# Substitutions in a nanobody against an NlpC/P60 domain protein

The target is an NlpC/P60 domain-containing protein from a Planctomycetales bacterium, possibly a single domain of it. Its site spans several strands and adjoining loops, where aromatic and aliphatic side chains lie among polar ones.

Target sequence: MDCVKETIETRYCRLNGPPGFGDLVLFCEPHGEVFHSAIYIADNVVFTKNGSTMLRPWMFMRLPEMADFYPRTRPIEVRFYRRY

Starting nanobody: QVQLVESGGGLVQAGGSLRLSCAASGRTFNVALVGWFRQAQGKEREFVATINLSSGSAYYTNSVKGRFTISRDDATNTVYLQMNSLKPEDTAIYYCAALELDLDDDPLLIFPPLYWGQGTQVTVSS

Here is the predicted structure of the unmutated complex.
């Protein structure tokens, strides 16, 4: 966690505009904890691994459908980053 | 670390077909995705298709679904884009791109390098 946050702050630029192929997508709690990541593809589709077991494949998913997995009472922030 | 060379572009009549190739060389063992992009004169580069090299699954932008097929040949480290039923609006420089990712890694630790080829011209005449 701390290594990931430090790497993002030193090697990546947070995007204010739309993401592109290969950009990093982070799912964050309001207090800054990252609990999921994905690679942006296009057309609101990401490439991600949902789960830690070896049986969970990397797959293409629509970004809005991923966001719908979380309760509306728990605020979730999606942030986009690009490597310098 | 990864070099990509596109080929197979050219001039073709509307309704015709072309097959583009993207040959990868160098340290290719961690290339997880290969994608095709295109850029028409005066427009931004846009996504066309991508393939997951481990599973073979693919994703296509809506305007090419049913006409274009992305595929791979692991023996030659080559990804193909078969383009059928070509239209004048498919005219563009086509680029392949490769995304390096160790698929066994924890997703929270991934910061993948992205590599681009030099492009190949496709021209579809009406």
């Amino acid at each position: 966690m701390d290594c990931v946050k430090e790497t993002i702050e030193t090697r990546y630029c947070r995007l204010n505009g739309p993401p592109g192929f290969g950009d990093l997508v982070l799912f964050c709690e309001p207090h800054g904890e990252v609990f999921h990541s994905a690679i942006y593809i296009a057309d609101n589709v990401v490439f991600t691994k949902n789960g830690s077991t070896m049986l969970r494949p990397w797959m293409f998913m629509r970004l809005p459908e991923m966001a719908d997995f979380y309760p509306r009472t728990r605020p979730i922030e999606v942030r986009f980053y690009r490597r310098y | 670390q990864v070099q990509l060379v596109e080929s197979g572009g050219g001039l073709v009549q509307a309704g015709g077909s072309l097959r583009l190739s993207c040959a990868a060389s160098g340290r290719t063992f961690n290339v997880a995705l290969v994608g095709w992009f295109r850029q028409a004169q005066g427009k931004e580069r846009e996504f066309v298709a991508t393939i997951n090299l481990s599973s073979g699954s693919a994703y296509y932008t809506n305007s090419v679904k049913g006409r274009f097929t992305i595929s791979r040949d692991d023996a030659t480290n080559t990804v193909y884009l078969q383009m059928n039923s070509l239209k004048p609006e498919d005219t563009a420089i086509y680029y392949c791109a490769a995304l390096e990712l160790d698929l066994d890694d924890d997703p929270l630790l991934i910061f993948p390098p992205l590599y681009w080829g030099q492009g190949t011209q496709v021209t579809v005449s009406s």

Numbering runs sequentially along each chain and follows no antibody scheme. All structures and binding effects described here are computed, and none is measured. Each step modifies the best design so far and is compared with it.

## Step 1: L33G and D105N

L33G in CDR1 and D105N in CDR3 are together expected to hurt binding. Binder L33 rests against target F47 and F60, while binder D105 only grazes target W58. The variant cannot be placed reliably, so its contacts are unknown, but removing leucine from an aromatic patch is a plausible cause.

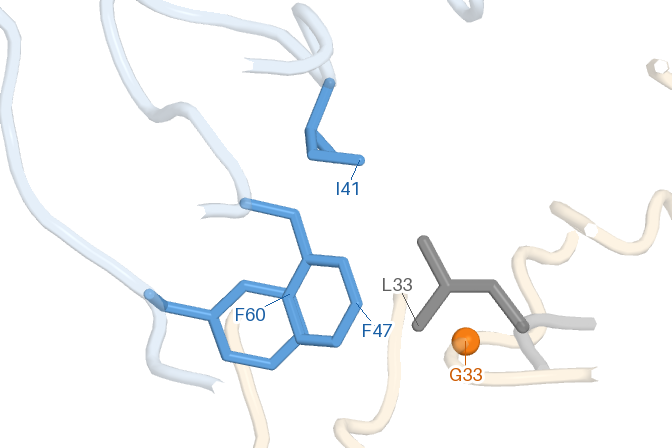
L33G is shown with the old side chain in gray, the new residue in orange, and target I41, F47 and F60 in blue. In every panel, a dashed line is a polar contact in that particular model; only those that persist from model to model count as bonds in the text.

## Step 2: L33P and L103G

With L33P and the CDR3 substitution L103G, predicted binding is about the same. Proline keeps the contacts with target F47 and F60 and adds I41. Glycine gives up packing on target F47 and W58, and its backbone hydrogen bond moves from W58 to K49. Binder D105 gains a backbone bond to target W58, which may compensate.

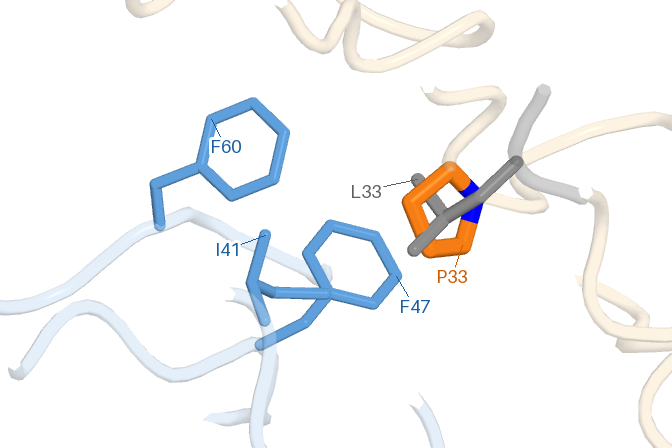
L33P is shown beside target I41, F47 and F60.

## Step 3: Y59F and L109F

Y59F in CDR2 and L109F in CDR3 leave the modelled interaction essentially unchanged. Binder F59 retains target V45 and F60 and reaches I41 and A42, while binder F109 firms up a marginal contact with target V4. The added nonpolar contact brings no evident benefit.

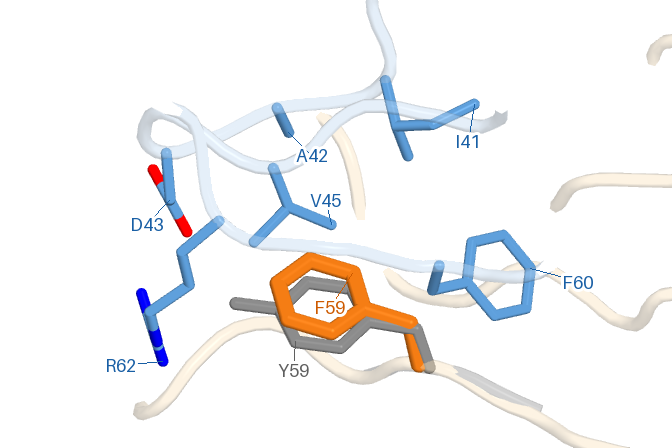
Y59F appears with target I41, A42, V45 and F60.

## Step 4: L33D and L108T

The variant carrying L33D and L108T is predicted to bind far more weakly. Beforehand, binder L108 in CDR3 lies against target M1 and H36 and makes a backbone hydrogen bond to S37. No reliable arrangement emerges afterwards. Burying an aspartate against target F47 and F60 would be costly, although this step cannot separate the substitutions.

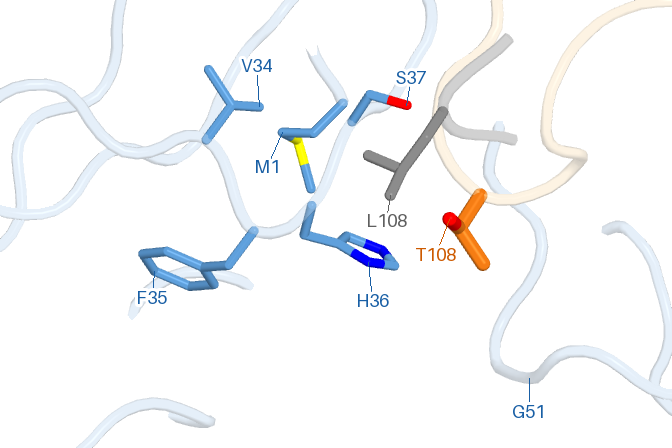
L108T is drawn with target M1, H36 and S37.

## Step 5: F111N and P113V

The modelled interaction gets stronger with F111N and P113V, both in CDR3. Binder F111 had packed against target T7 and Y12, whereas asparagine hydrogen-bonds to target Y12 and R83. Valine brushes R83, where proline had no steady contact, and binder I110 gains target S37 and A38. The benefit could come from the polar pairing or from freeing the backbone of a proline. Both substitutions are carried forward.

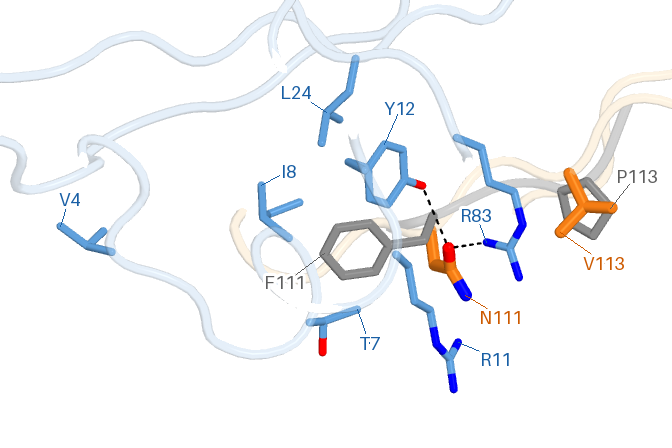
F111N and P113V are shown near target T7, Y12 and R83.

## Step 6: L109P and N111R

L109P with N111R makes little difference to predicted binding. Binder position 109 goes from no steady contact to touching target V4, T7, I8, L24 and L26. Arginine loses the hydrogen bonds to target Y12 and R83 and only skims T7 and Y12. The gain and loss may cancel.

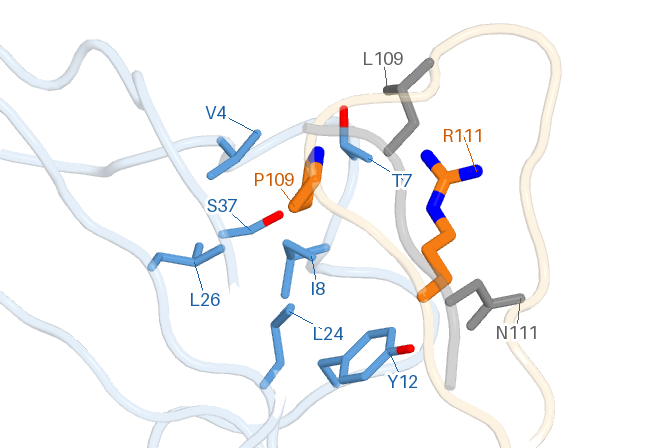
L109P and N111R appear among target V4, T7, I8, Y12, L24 and L26.

## Step 7: V113K and L114F

Predicted binding weakens with V113K and L114F in CDR3. Lysine loses valine's light contact with target R83, a residue of like charge. Phenylalanine keeps leucine's contact with target F21 and adds G22, but binder I110 comes away from target S37, A38 and I39. That disturbance of the loop may outweigh the gains.

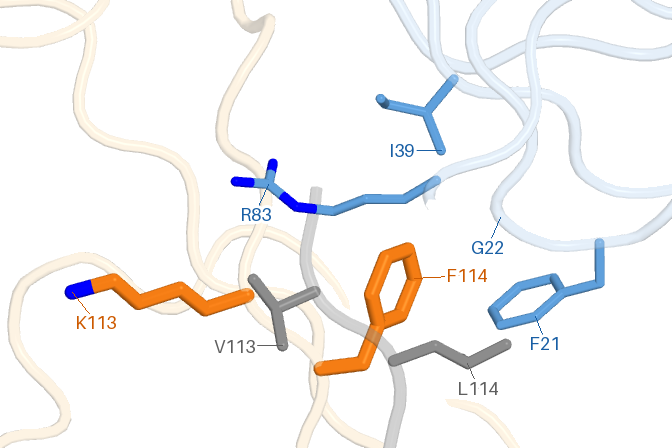
V113K and L114F are drawn with target F21, G22, I39 and R83.

## Step 8: I51L and Y59W

The CDR2 pair I51L and Y59W is expected neither to help nor to hurt. Binder position 51 moves from no steady contact to grazing target F60. Tryptophan keeps target V45 and F60 but trades tyrosine's hydrogen bond and packing with D43 for contact with R62, apparently an even exchange.

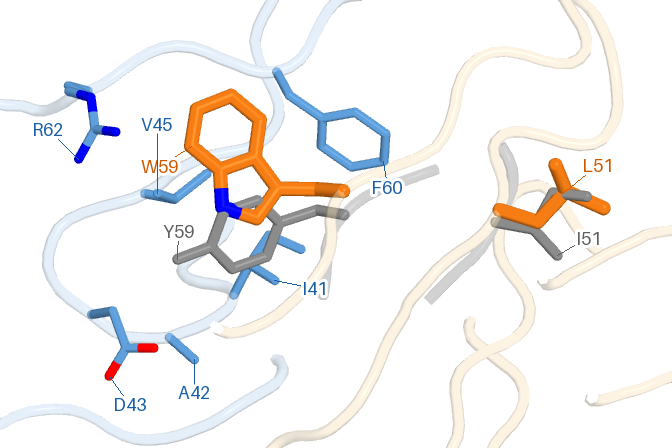
I51L and Y59W are shown with target D43, V45, F60 and R62.

## Step 9: L33I and I110M

Modelled binding holds roughly level after L33I and I110M. Binder I33 keeps target F47 but loses F60, and binder M110 keeps target S37, A38, I39 and W58 but loses L24. Both replacements are hydrophobic and similar in size to the originals, which probably explains the tolerance.

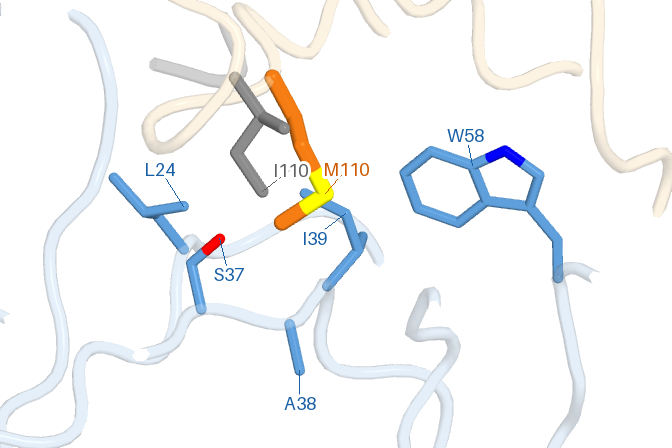
I110M appears beside target L24, S37, A38, I39 and W58.

## Step 10: I110V and N111Y

I110V and N111Y produce no clear change in predicted affinity. The shorter valine retains only target I39 and W58. Tyrosine replaces the hydrogen bonds to target Y12 and R83 with packing against T7, I8 and Y12, while binder P112 gains a backbone bond to target Y12. The asparagine's bonds therefore seem replaceable.

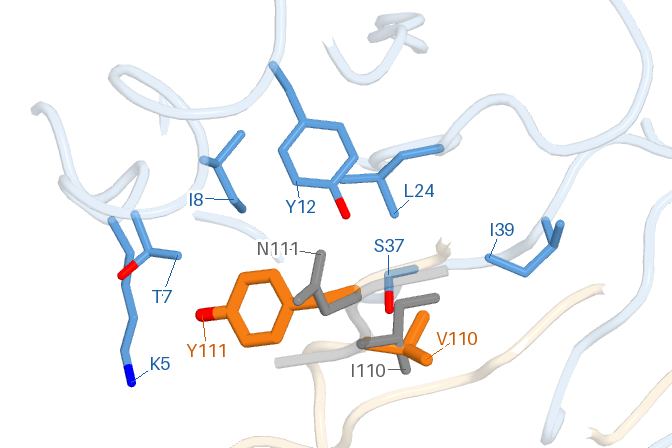
I110V and N111Y are shown near target T7, I8, Y12 and I39.

## Step 11: L99F and L114V

Combining L99F and L114V in CDR3 is expected to hurt. Binder F99 keeps target I39 and extends to F21 and G22, but binder V114 loses the contact that leucine made with target F21. The added ring may be a poor replacement for that contact. The design from step 5 remains the best so far.

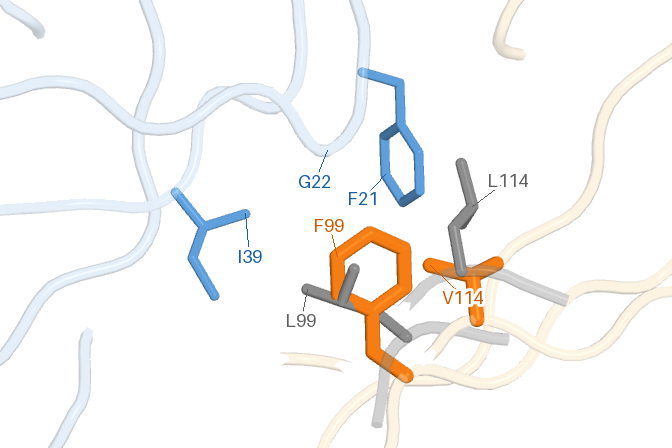
L99F and L114V are drawn beside target F21, G22 and I39.

## Step 12: P107I and L114H

With P107I and L114H in CDR3, the nanobody is predicted to bind more tightly. Isoleucine preserves proline's backbone hydrogen bond to target S37 and its contact with K49, and adds packing against H36, S37, S52 and W58. Histidine keeps target F21 and adds G22, while binder A97 and W116 also settle against target F21. Fuller coverage of either patch could explain the gain. Both substitutions are carried forward.

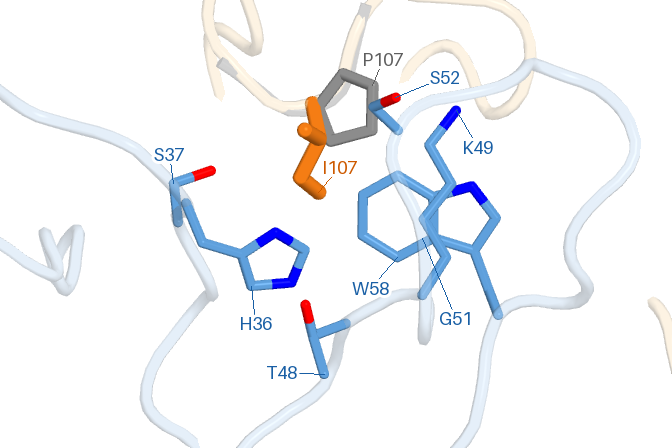
P107I is shown among target H36, S37, K49, S52 and W58.

## Step 13: L33N and I110G

L33N and I110G make the modelled interaction much weaker. Binder L33 now touches target F21, I41, F47 and F60, of which asparagine keeps F47 and F60. Glycine gives up isoleucine's packing against target L24, I39 and W58, leaving a faint touch on W58. Both substitutions withdraw hydrophobic surface from nonpolar partners, a likely source of the loss.

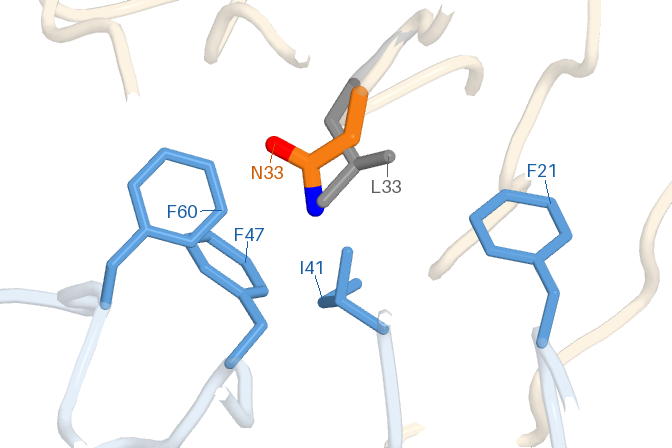
L33N appears with target F21, I41, F47 and F60.

## Step 14: A97V and L103F

Weaker binding is predicted for A97V with L103F, both in CDR3. Valine contacts target F21 as alanine does. Binder F103 stays against target W58 but loses the backbone hydrogen bond to it, along with the contact with target F47. Since glycine is tolerated at position 103 in step 2, poorly accommodated bulk at either position is a likelier cause than the absence of leucine.

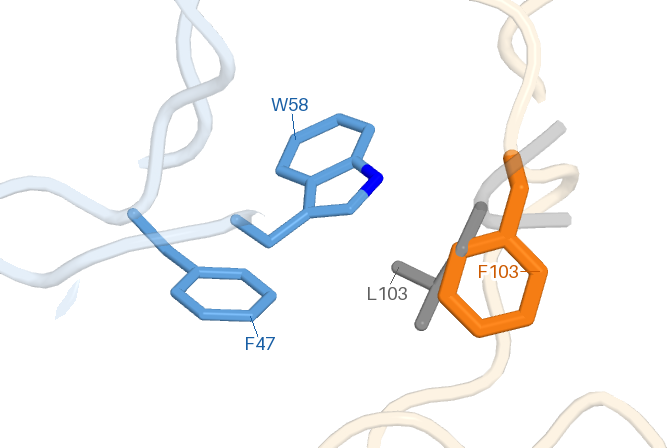
L103F is drawn beside target F47 and W58.

## Step 15: A98F and I107T

The CDR3 substitutions A98F and I107T are expected to hurt greatly. Binder F98 loses alanine's slight contact with target F21. Threonine leaves target H36, S37, K49, S52 and W58 and lies against C3 and V4 instead, while binder L108 loses target V34 and F35. The loop appears displaced, perhaps by the smaller polar residue, the added ring or both.

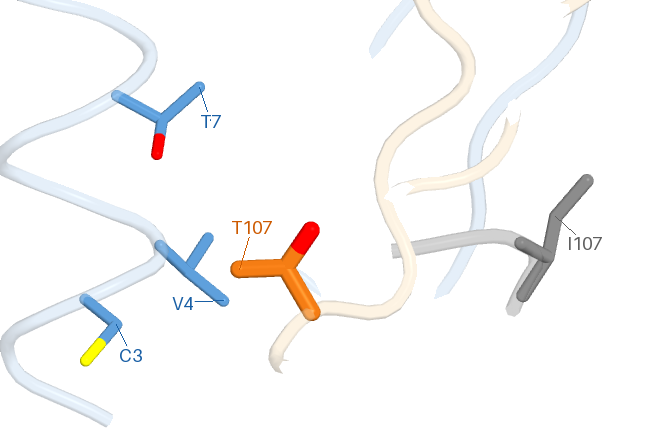
I107T is shown with target C3, V4 and T7, the old binder overlaid on the new pose.

## Step 16: N52L and L99Y

Predicted affinity falls sharply with N52L in CDR2 and L99Y. Leucine keeps target F47 but loses F60 and cannot reproduce asparagine's hydrogen bond to the target W58 backbone. Tyrosine keeps target I39, adds F21 and G22, and bonds to the G22 backbone. However, the nanobody shifts, and binder L101 loses target W58. The missing bond or crowding at position 99 could be responsible.

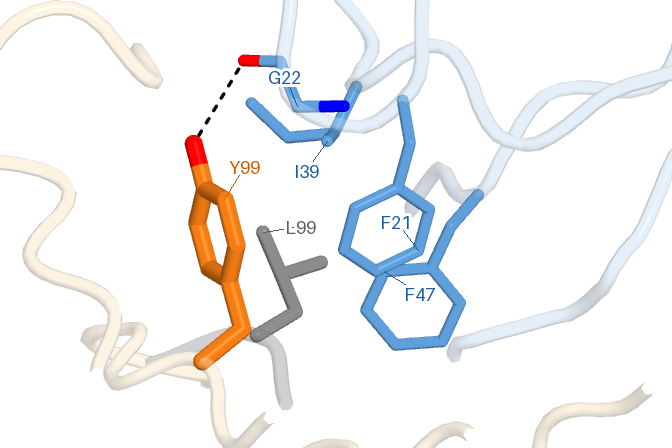
L99Y appears near target F21, G22, I39 and F47.

## Step 17: Y59L and L108T

Y59L and L108T leave predicted binding about where it was. Leucine covers target V45 and F60 as tyrosine does, and threonine keeps target V34 and F35 while losing H36. This tolerance points to L33D as the main problem in step 4, although the surrounding design differs.

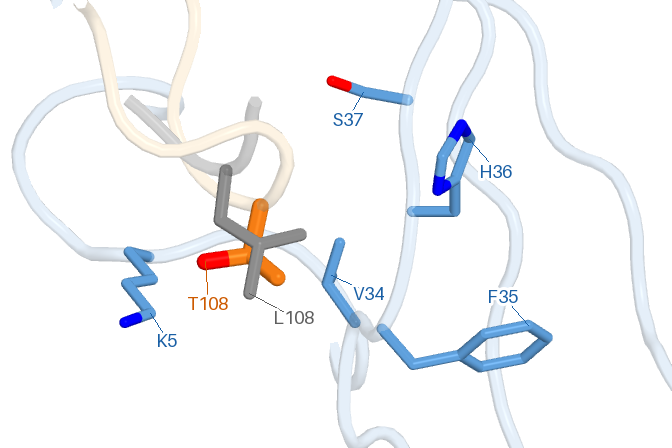
L108T is shown beside target V34, F35, H36 and S37.

## Step 18: N52D and S54P

The modelled interaction gets weaker with N52D and S54P in CDR2. Aspartate still touches target F47 and F60 but loses the hydrogen bond to the W58 backbone, plausibly because it lacks asparagine's donor group. Binder position 54 has no steady contact before or after, though proline could alter the loop's shape.

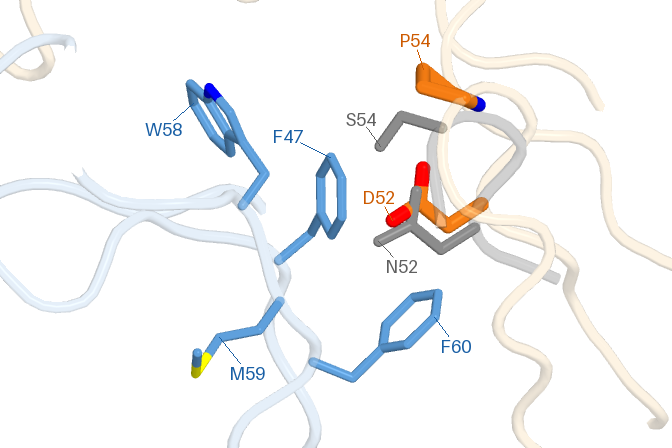
N52D and S54P are drawn with target F47, W58, M59 and F60.

## Step 19: D104Y and L108M

With D104Y and L108M in CDR3, the nanobody is predicted to bind much more weakly. Tyrosine loses aspartate's marginal contact with target M54, and methionine exchanges target V34, F35 and H36 for S37. Binder I107 loses its packing and backbone hydrogen bond with target S37, suggesting that one or both substitutions unseat this stretch.

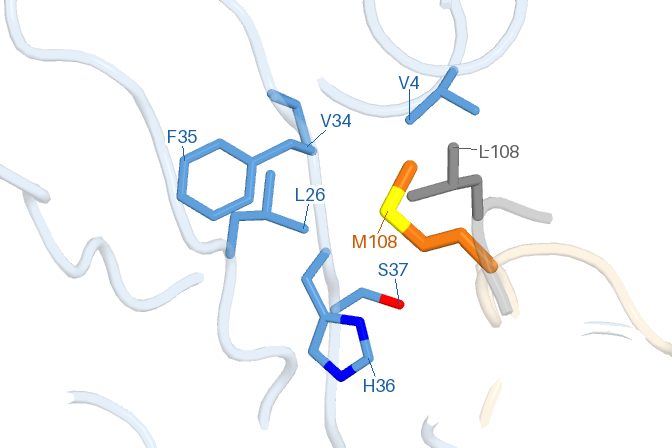
L108M appears with target V34, F35, H36 and S37.

## The resulting design

The best design overall comes from step 12 and carries P107I, F111N, P113V and L114H. It is predicted to bind far more tightly than the starting nanobody, with moderate confidence in the modelled interface.

Final sequence: QVQLVESGGGLVQAGGSLRLSCAASGRTFNVALVGWFRQAQGKEREFVATINLSSGSAYYTNSVKGRFTISRDDATNTVYLQMNSLKPEDTAIYYCAALELDLDDDILLINPVHYWGQGTQVTVSS

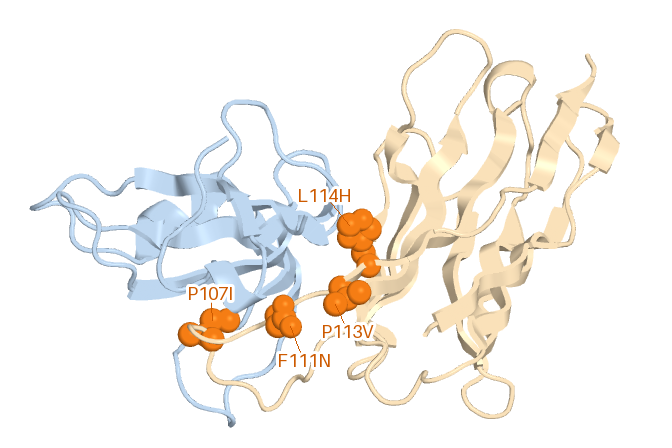
The whole complex is shown with the target in pale blue, the nanobody in pale orange and the side chains that differ from the start as orange spheres.

## What this target wants from a binder

Because substitutions come in pairs, preferences at single positions are inferences. The predictions favor nonpolar cover of target I39, F47, W58 and F60, supplied largely by binder positions 33, 99, 101, 103 and 110. Leucine, isoleucine or proline suits position 33, and isoleucine, methionine or valine suits 110. Asparagine is favored at 52, where it bonds to the target W58 backbone.

In CDR3, the predictions favor isoleucine at 107, bonded through its backbone to target S37, together with histidine at 114 against target F21. They also favor binder N111 with V113 near target Y12 and R83, although 111 accepts other residues when a neighbor changes too. Binder position 59 tolerates aromatic residues or leucine.

The modelled losses argue against glycine or polar residues at binder position 33, glycine at 110, threonine at 107, and aromatic rings at 98, 99 or 103. They also discourage D104Y with L108M. New contacts offer little predicted benefit when they pull CDR3 away from target S37, I39 or W58.